# Fitting a nanobody to a Tsukamurella serine protease

This site on a Tsukamurella serine protease mixes greasy side chains, charged groups and exposed backbone. A binder must cover the greasy parts while replacing the water it strips from the polar ones. Every structure and effect here is predicted, and none is measured.

Target sequence: MIVQPAGSAAMCQLGAILARGNGADQVRYAVVGKDCAAPVGTRIQDVDHKEDTLGTVAATVTGKDGAWSAVAVRLDDGAGFMLMSPPAVVRSGDDVGVHNTGETFRVSIDARGLLLLDGFSSPFGRSGASVFSTKGRLVGISAGTGSLAVPIAELIRTFAAMPGFDGVRLL

Starting nanobody: QVQLQESGGGLVQAGGSLRLSCAASGSTLSPDSMGWYRQAPGKQRELVAVISLFRFRYADSVKGRFTISRDNAKNTVYLQMDSLRPEDTAVYYCNALLWDGTLTNYWGQGTQVTVSS

Predicted structure:
């Protein structure tokens, strides 16, 4: 899903939805790519319907040693969302797709547990794209740096380590 | 060239139901979003419902009566229309947004929905 900070020409992708809490107390966060980095409080918009805001920048999420970053967006209450299938775990040698590419890429897993997608390039600042298994299950998001992608488990772990984000899960 | 094929329109009595379908073909790319717009005679085209990979949105006039859904494997969007009213009478257009380096909206040819009193 292609999104944009209000008043910016920058674009990135919304690649995952996380949730904290249950029922009426549930709070939802979008994970969007680093190319949408903006101050806390910035509104994030759907590029197709710019008057239709999605939520507000809540934090920057940063991986170990700055290897990757993404933006946490607190989603507006009452916004409709699709439930995702349970995430998939991939191994080196598996094939994955990246949203909007129409191609598959061979995965290798580096020493940090991050995904390297052979032949993938994140062109034009399109960080945050969903990475899917060949069965259509979410496995990660593109980092916006070379062929690097972040596994869902690493994304959740890194989010959960931040103040106020304990107990987040893939929605 | 991307093409959108709508189906499921027709004539129905007020209080009835219809299910619209639209399939996107002609590209290996998955649409970023798909949706439905409608245009009644003498009115501007208006959003009915839109669905992306993670989100859906409805016009206020159809909330609670219409349900959008999507089959990503088939690049197909559906609109379940329940509790139809005469004011829902319009030509319904399918829309798909693709990003292949440029954002492009594609439109179907439209399907007529007529709700009689």
């Amino acid at each position: 899903m292609i999104v944009q900070p209000a008043g910016s020409a920058a674009m990135c992708q919304l690649g995952a939805i996380l949730a904290r809490g249950n029922g009426a107390d549930q709070v939802r966060y979008a994970v969007v790519g680093k190319d949408c980095a903006a101050p806390v409080g910035t509104r994030i918009q759907d590029v197709d319907h710019k008057e239709d805001t999605l939520g507000t920048v809540a934090a920057t999420v940063t991986g170990k040693d700055g290897a990757w970053s993404a933006v946490a967006v607190r989603l507006d209450d009452g916004a409709g969302f699709m439930l995702m299938s349970p995430p998939a775990v991939v191994r080196s040698g598996d094939d994955v797709g990246v949203h909007n590419t129409g191609e598959t890429f061979r995965v290798s897993i580096d020493a940090r547990g991050l995904l390297l997608l052979d032949g993938f390039s994140s062109p034009f600042g399109r960080s945050g794209a969903s990475v899917f298994s060949t069965k259509g299950r979410l496995v990660g998001i593109s980092a916006g740096t070379g062929s690097l992608a972040v596994p869902i488990a690493e994304l959740i772990r890194t989010f959960a380590a931040m103040p106020g984000f304990d107990g987040v899960r893939l929605l | 060239q991307v093409q959108l094929q709508e189906s499921g329109g027709g004539l129905v009595q007020a209080g009835g139901s219809l299910r619209l379908s639209c399939a996107a073909s002609g590209s290996t790319l998955s649409p970023d979003s798909m949706g439905w717009y409608r245009q009644a005679p003498g009115k501007q085209r208006e959003l009915v419902a839109v669905i992306s990979l993670f989100r859906f949105r409805y016009a206020d006039s159809v909330k609670g009566r219409f349900t959008i859904s999507r089959d990503n494997a088939k690049n197909t969007v559906y609109l379940q229309m329940d509790s139809l009213r005469p004011e829902d009478t319009a030509v319904y257009y399918c829309n798909a947004l693709l990003w292949d380096g440029t954002l492009t909206n594609y439109w179907g040819q439209g399907t007529q929905v007529t709700v009689s009193s």

Numbering runs sequentially along each chain, without an antibody scheme. Mutations are always the binder's, and each variant is compared with the reference, the best design so far.

## CDR3 and its neighbouring loops

Problem: The starting design has no reliable pose, so the contacts of L103 in CDR3 are unknown. If the binder carried L103V, would predicted binding get stronger?

Solution: Yes, much stronger, and this becomes the reference. V103 rests against target I2 and M11. The shorter, branched side chain may fit this greasy spot more easily.

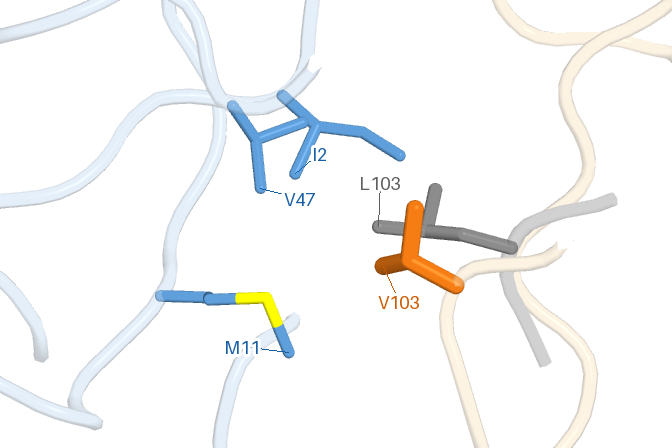
L103V beside target I2, M11 and V47, with the old side chain gray, the new one orange and the target blue. In every panel, a dashed line is a polar contact in that particular model; some don't hold up in repeat predictions, and the text doesn't count them.

Problem: In CDR1, D32 hydrogen-bonds to target H99, N100 and the M1 and I2 backbone. In CDR2, F54 lies against target L14 through I17, F81 and M84. What is the expected effect of D32N with F54M?

Solution: Binding is expected to diminish greatly. No dependable pose emerges, so contacts cannot explain why.

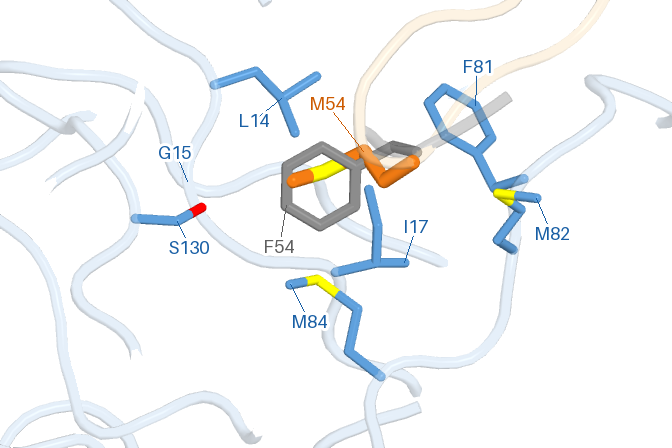
F54M near target L14, I17, F81 and M84.

Problem: In CDR3, L97 touches target D48 and N105 hydrogen-bonds to it. How would you characterise predicted binding with D32N, L97K and N105H?

Solution: Severely impaired. K97 forms salt bridges with target D46 and D48, while N32 and H105 keep backbone and D48 bonds respectively. Lost packing elsewhere, including V103 against target I2, may outweigh the charge pairing.

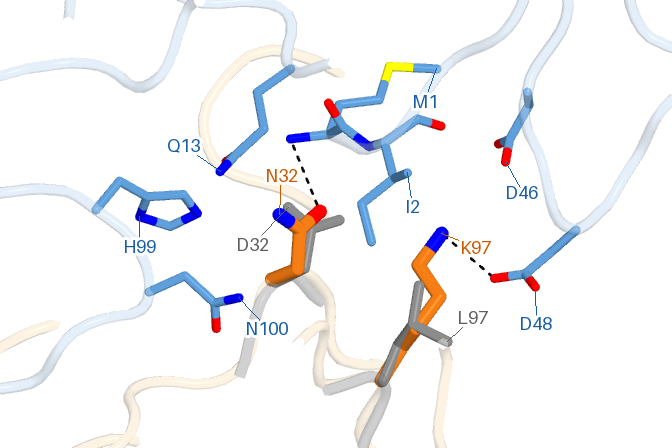
D32N and L97K near target M1, I2, D46 and D48.

Problem: T28 grazes target T101 and G102, D32 holds the target's N-terminus, and CDR2's L53 and F56 touch target H99 and M82 respectively. Is the T28Q, D32E, L53N, F56P variant predicted to be better, worse or the same?

Solution: Far worse, with no credible pose. Proline lacks a backbone hydrogen-bond donor and may distort CDR2, but no mutation is isolated.

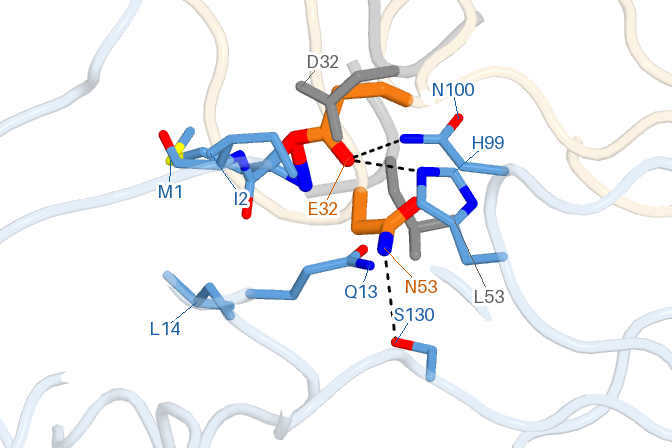
D32E and L53N near target M1, I2 and H99.

Problem: F54 occupies a hydrophobic patch, and L97 meets acidic target D48. With F54M and L97R, would predicted binding strengthen?

Solution: Yes, and both carry forward. M54 keeps most of the patch and the backbone bond to target M82, exchanging target F81 for L138. R97 forms salt bridges with target D46 and D48 and lies along I2 and V47. Flexible packing and complementary charge could both contribute.

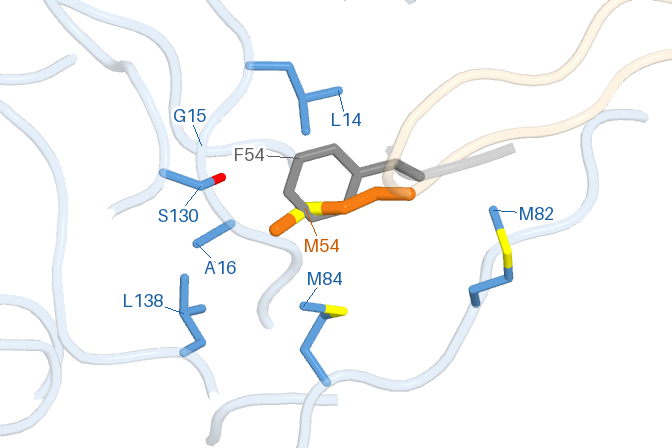
F54M near target L14, A16, M84 and L138.

## Around the target's acidic pair

Problem: L53 now touches target H99 and F132, while R97 pairs with target D46 and D48. What should L53R with R97F do to binding?

Solution: It is expected to diminish sharply, and the pose becomes uncertain. Plausibly, charge is added at a greasy spot and removed where it had partners.

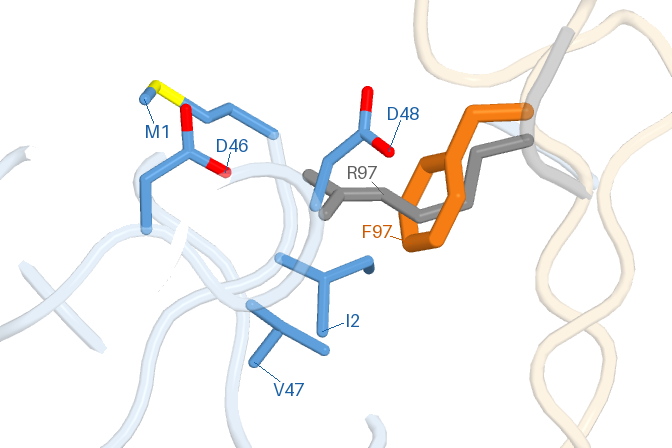
R97F near target D46, V47 and D48.

Problem: Near R97 and its salt bridges, W99 spreads across target I2, M11, C12, Q13 and R126. What outcome is predicted for R97Y with W99Y?

Solution: Heavily impaired binding. Y97 bonds to the backbone of target D48 but offers no positive charge, and the binder's D32 now sits near that like-charged residue. Y99 reaches target F124 but leaves C12 and Q13. Both losses probably matter.

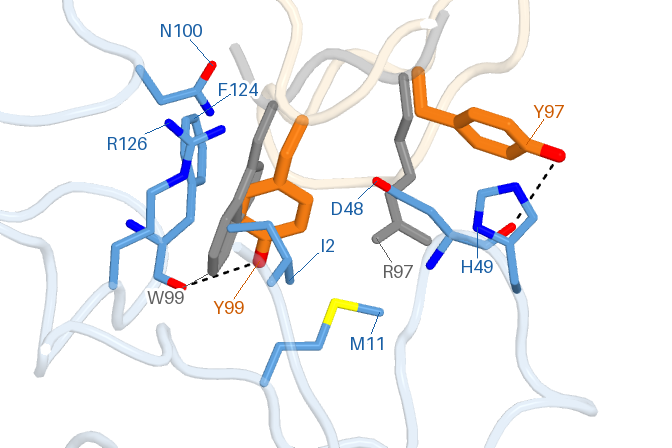
W99Y and R97Y near target I2, D48, F124 and R126.

Problem: F56 covers target G80 and F81, and W99 spans target I2 to R126. Does F56T with W99Y bind better, worse or the same in the model?

Solution: Worse. T56 keeps the backbone bond to target G80 but loses its packing. Y99 touches target I2 and bonds to R126, apparently a poor substitute for tryptophan's broad face.

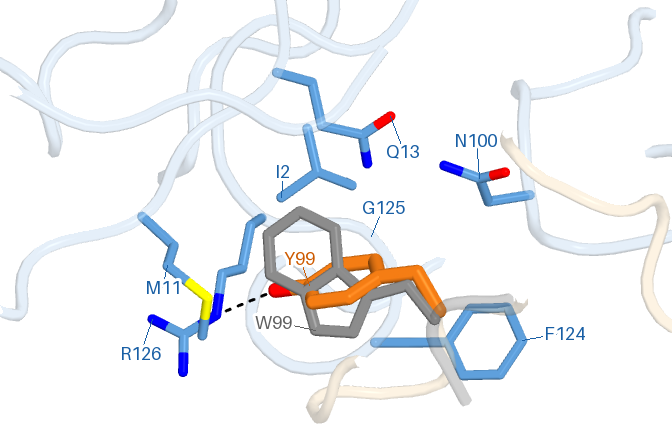
W99Y near target I2, M11, Q13 and R126.

Problem: CDR1's L29 touches target T101 and F124, F56 covers target G80 and F81, and R97 and N105 engage target D48. Would L29F, F56T, R97Y and N105E strengthen predicted binding?

Solution: No, it would weaken drastically, leaving no trustworthy pose. Removing a positive charge and adding a negative one beside the target's aspartates is a likely cause.

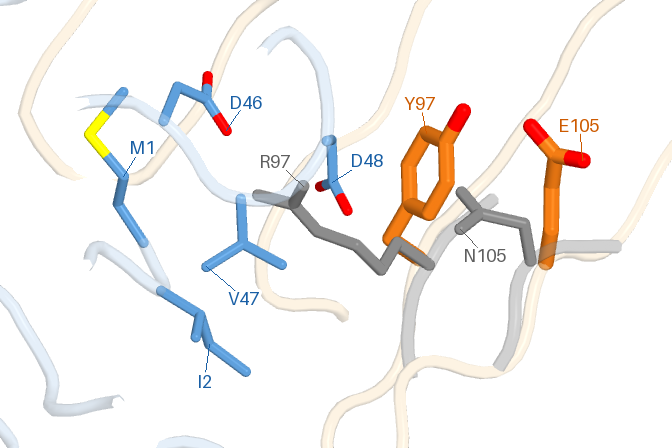
R97Y and N105E near target D46 and D48.

Problem: D32 and CDR2's S52 touch target M1, R57 in CDR2 pairs with target D52, and R97 pairs with target D46 and D48. What is expected from D32G, S52A, R57L and R97Y?

Solution: Greatly diminished predicted binding, without a settled pose. So many polar groups disappear together that none can be singled out.

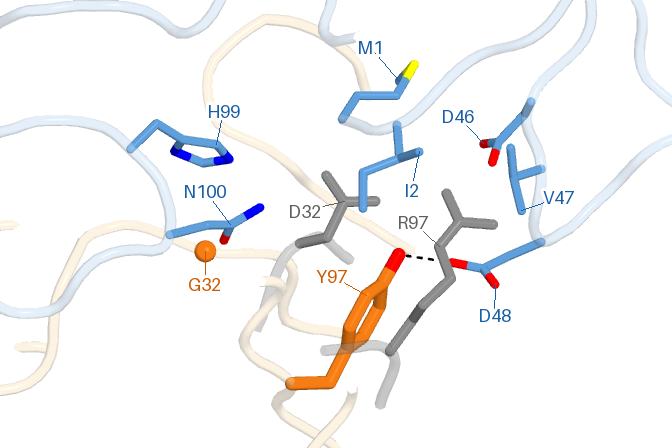
D32G and R97Y near target M1, I2, D46 and D48.

Problem: M54 fills the patch around target I17, while R97 and N105 hold target D48. How would you characterise predicted binding with M54A, R97L and N105H?

Solution: Badly impaired. A54 retains only the backbone bond to target M82, and L97 forms no salt bridge. H105 still bonds to target D48, so the emptied patch and missing charge are likelier causes.

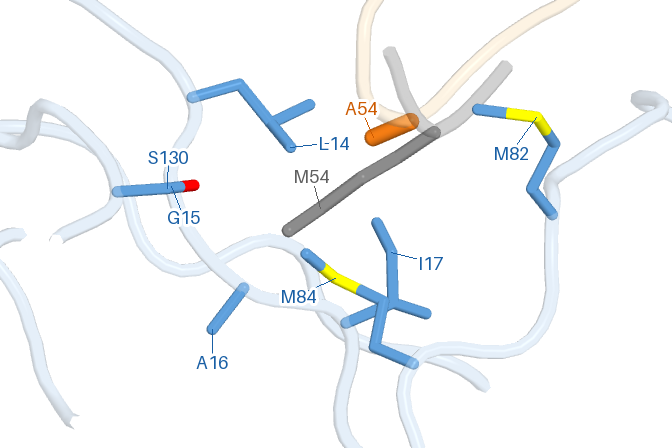
M54A near target L14, I17, M82 and M84.

## CDR1 and CDR2 around the target's N-terminus

Problem: In CDR1, S30 and P31 brush target N100, and D32 binds the target M1 and I2 backbone. CDR2's R55 touches target M1, A79 and F81 and pairs with target D52. Is S30D, P31F, D32N, R55Y predicted to be better, worse or the same?

Solution: Better, making it the reference. D30 bonds to the backbone of target N100 through G102, F31's backbone bonds to target H99, and N32 adds target Q13. Y55 settles against target M1, L14 and L54. Richer hydrogen bonding and aromatic packing may share the credit; D32N's earlier setbacks came with other partners.

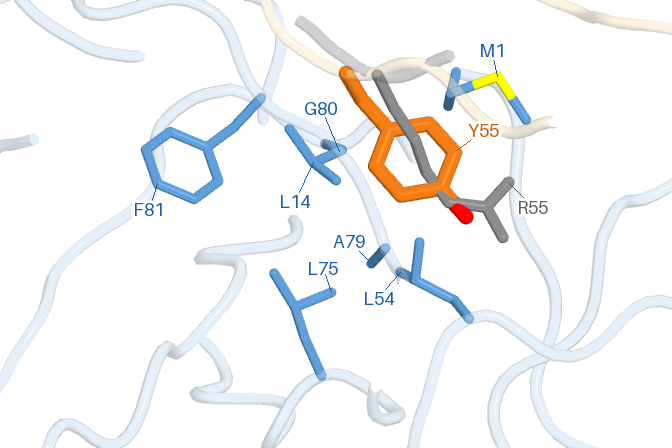
R55Y near target M1, L14, L54 and F81.

Problem: L53 touches target H99, Y55 lies against target M1, L14 and L54, and R57 pairs with target D52. Would L53M, Y55S and R57L make predicted binding stronger?

Solution: No, far weaker, with no convincing pose. Losing both an aromatic ring and a salt bridge could account for it.

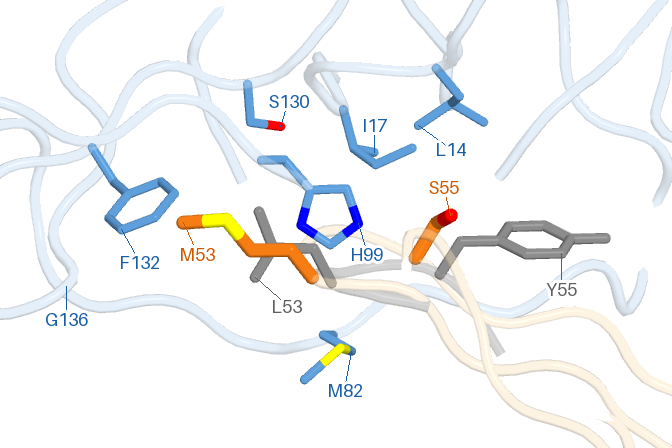
Y55S and L53M near target L14, I17, H99 and F132.

Problem: R57 lies against target D52 in a salt bridge. What is the expected effect of R57Y alone?

Solution: Binding is expected to diminish greatly. Y57 touches target M1 and bonds to D46 and H49, but the salt bridge goes, and R97 slips off target I2 and V47. In this setting the exchange seems unfavorable.

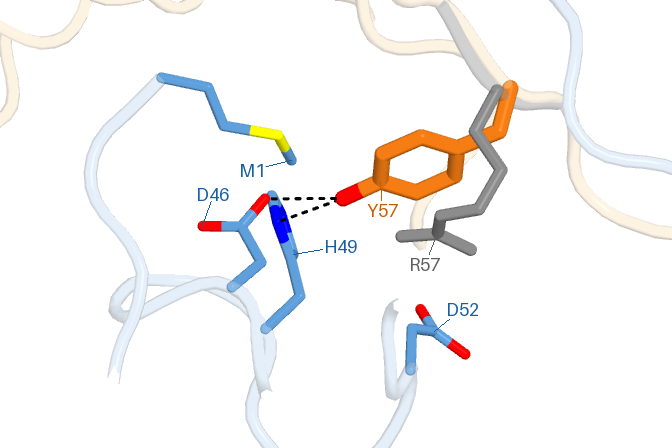
R57Y near target M1, D46, H49 and D52.

Problem: L53 touches target H99, R57 pairs with target D52, and N105 bonds to target D48. What outcome is predicted for L53I, R57Y and N105H?

Solution: Improved binding, and all three carry forward. I53 adds target F132, Y57 lies against target M1 and bonds to D46, and H105 keeps the D48 bond. Y55 also reaches target I17 and L75. Since R57Y alone fared poorly, L53I, N105H or both appear to change its setting, perhaps by reseating CDR2.

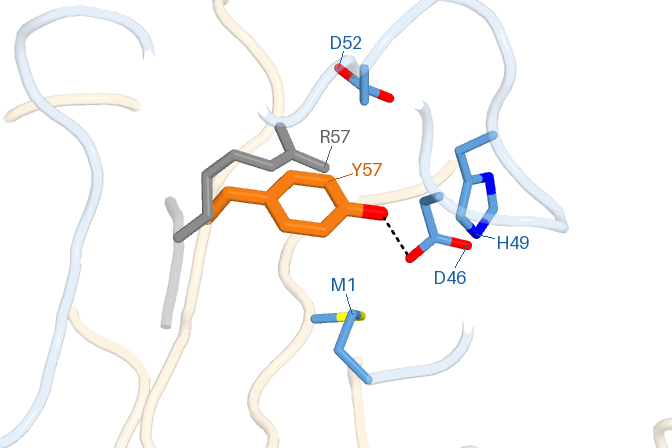
R57Y near target M1, D46, H49 and D52.

Problem: F31 makes only glancing contact with target H99. Is F31D predicted to be better, worse or the same?

Solution: Far worse, with no reliable pose. The contacts do not explain this; a charge beside the binder's D30 might disturb CDR1.

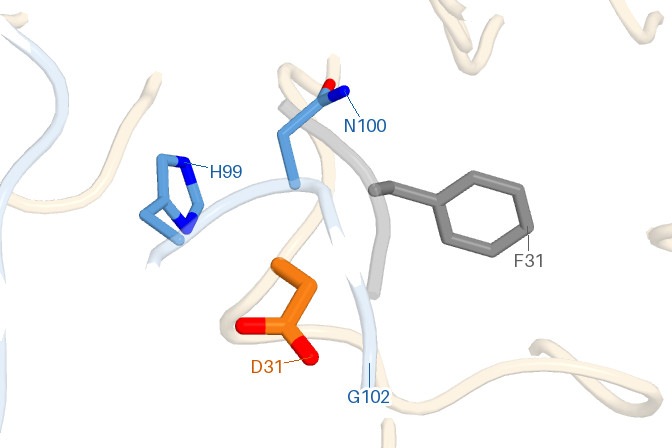
F31D laid onto the earlier design's pose, near target H99, N100 and G102.

Problem: S52 sits against target M1. With S52I, would predicted binding get stronger?

Solution: No, it would weaken sharply, and the pose is in doubt. Isoleucine may be too bulky here, or the serine hydroxyl may support the loop.

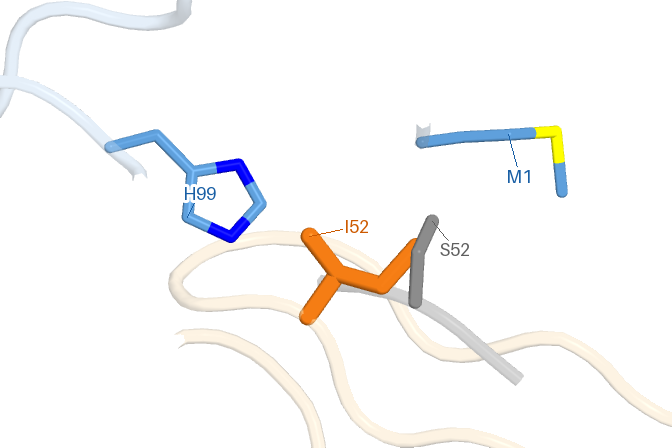
S52I near target M1 and H99.

## The whole interface

The best design is the L53I, R57Y, N105H variant, which also inherits S30D, P31F, D32N, F54M, R55Y, L97R and L103V. Its interface is modelled with confidence, and its predicted binding far exceeds the start's.

Final sequence: QVQLQESGGGLVQAGGSLRLSCAASGSTLDFNSMGWYRQAPGKQRELVAVISIMYFYYADSVKGRFTISRDNAKNTVYLQMDSLRPEDTAVYYCNARLWDGTVTHYWGQGTQVTVSS

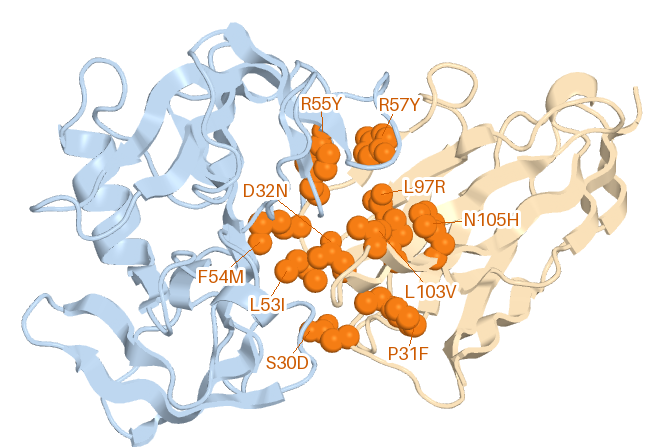
The final complex, with the target pale blue, the binder pale orange and side chains that differ from the start as orange spheres.

The predictions favor hydrophobic coverage from CDR2: isoleucine at 53 against target H99 and F132, methionine at 54 and tyrosine at 55 around target L14 and I17, and phenylalanine at 56 over target G80 to M82. In CDR3, they favor tryptophan at 99 and valine at 103 against target I2 and M11.

For polar contacts, they favor arginine at 97 facing target D46 and D48, a hydrogen-bonding group at 105, and D30 and N32 engaging the target's H99 loop and N-terminal backbone. Tyrosine at 57 is favored only alongside I53 and H105.

They argue against aspartate at 31 and isoleucine at 52. Less directly, since these come in combinations, they discourage shrinking 54, 55, 56 or 99, making 53 polar, and removing the positive charge at 97.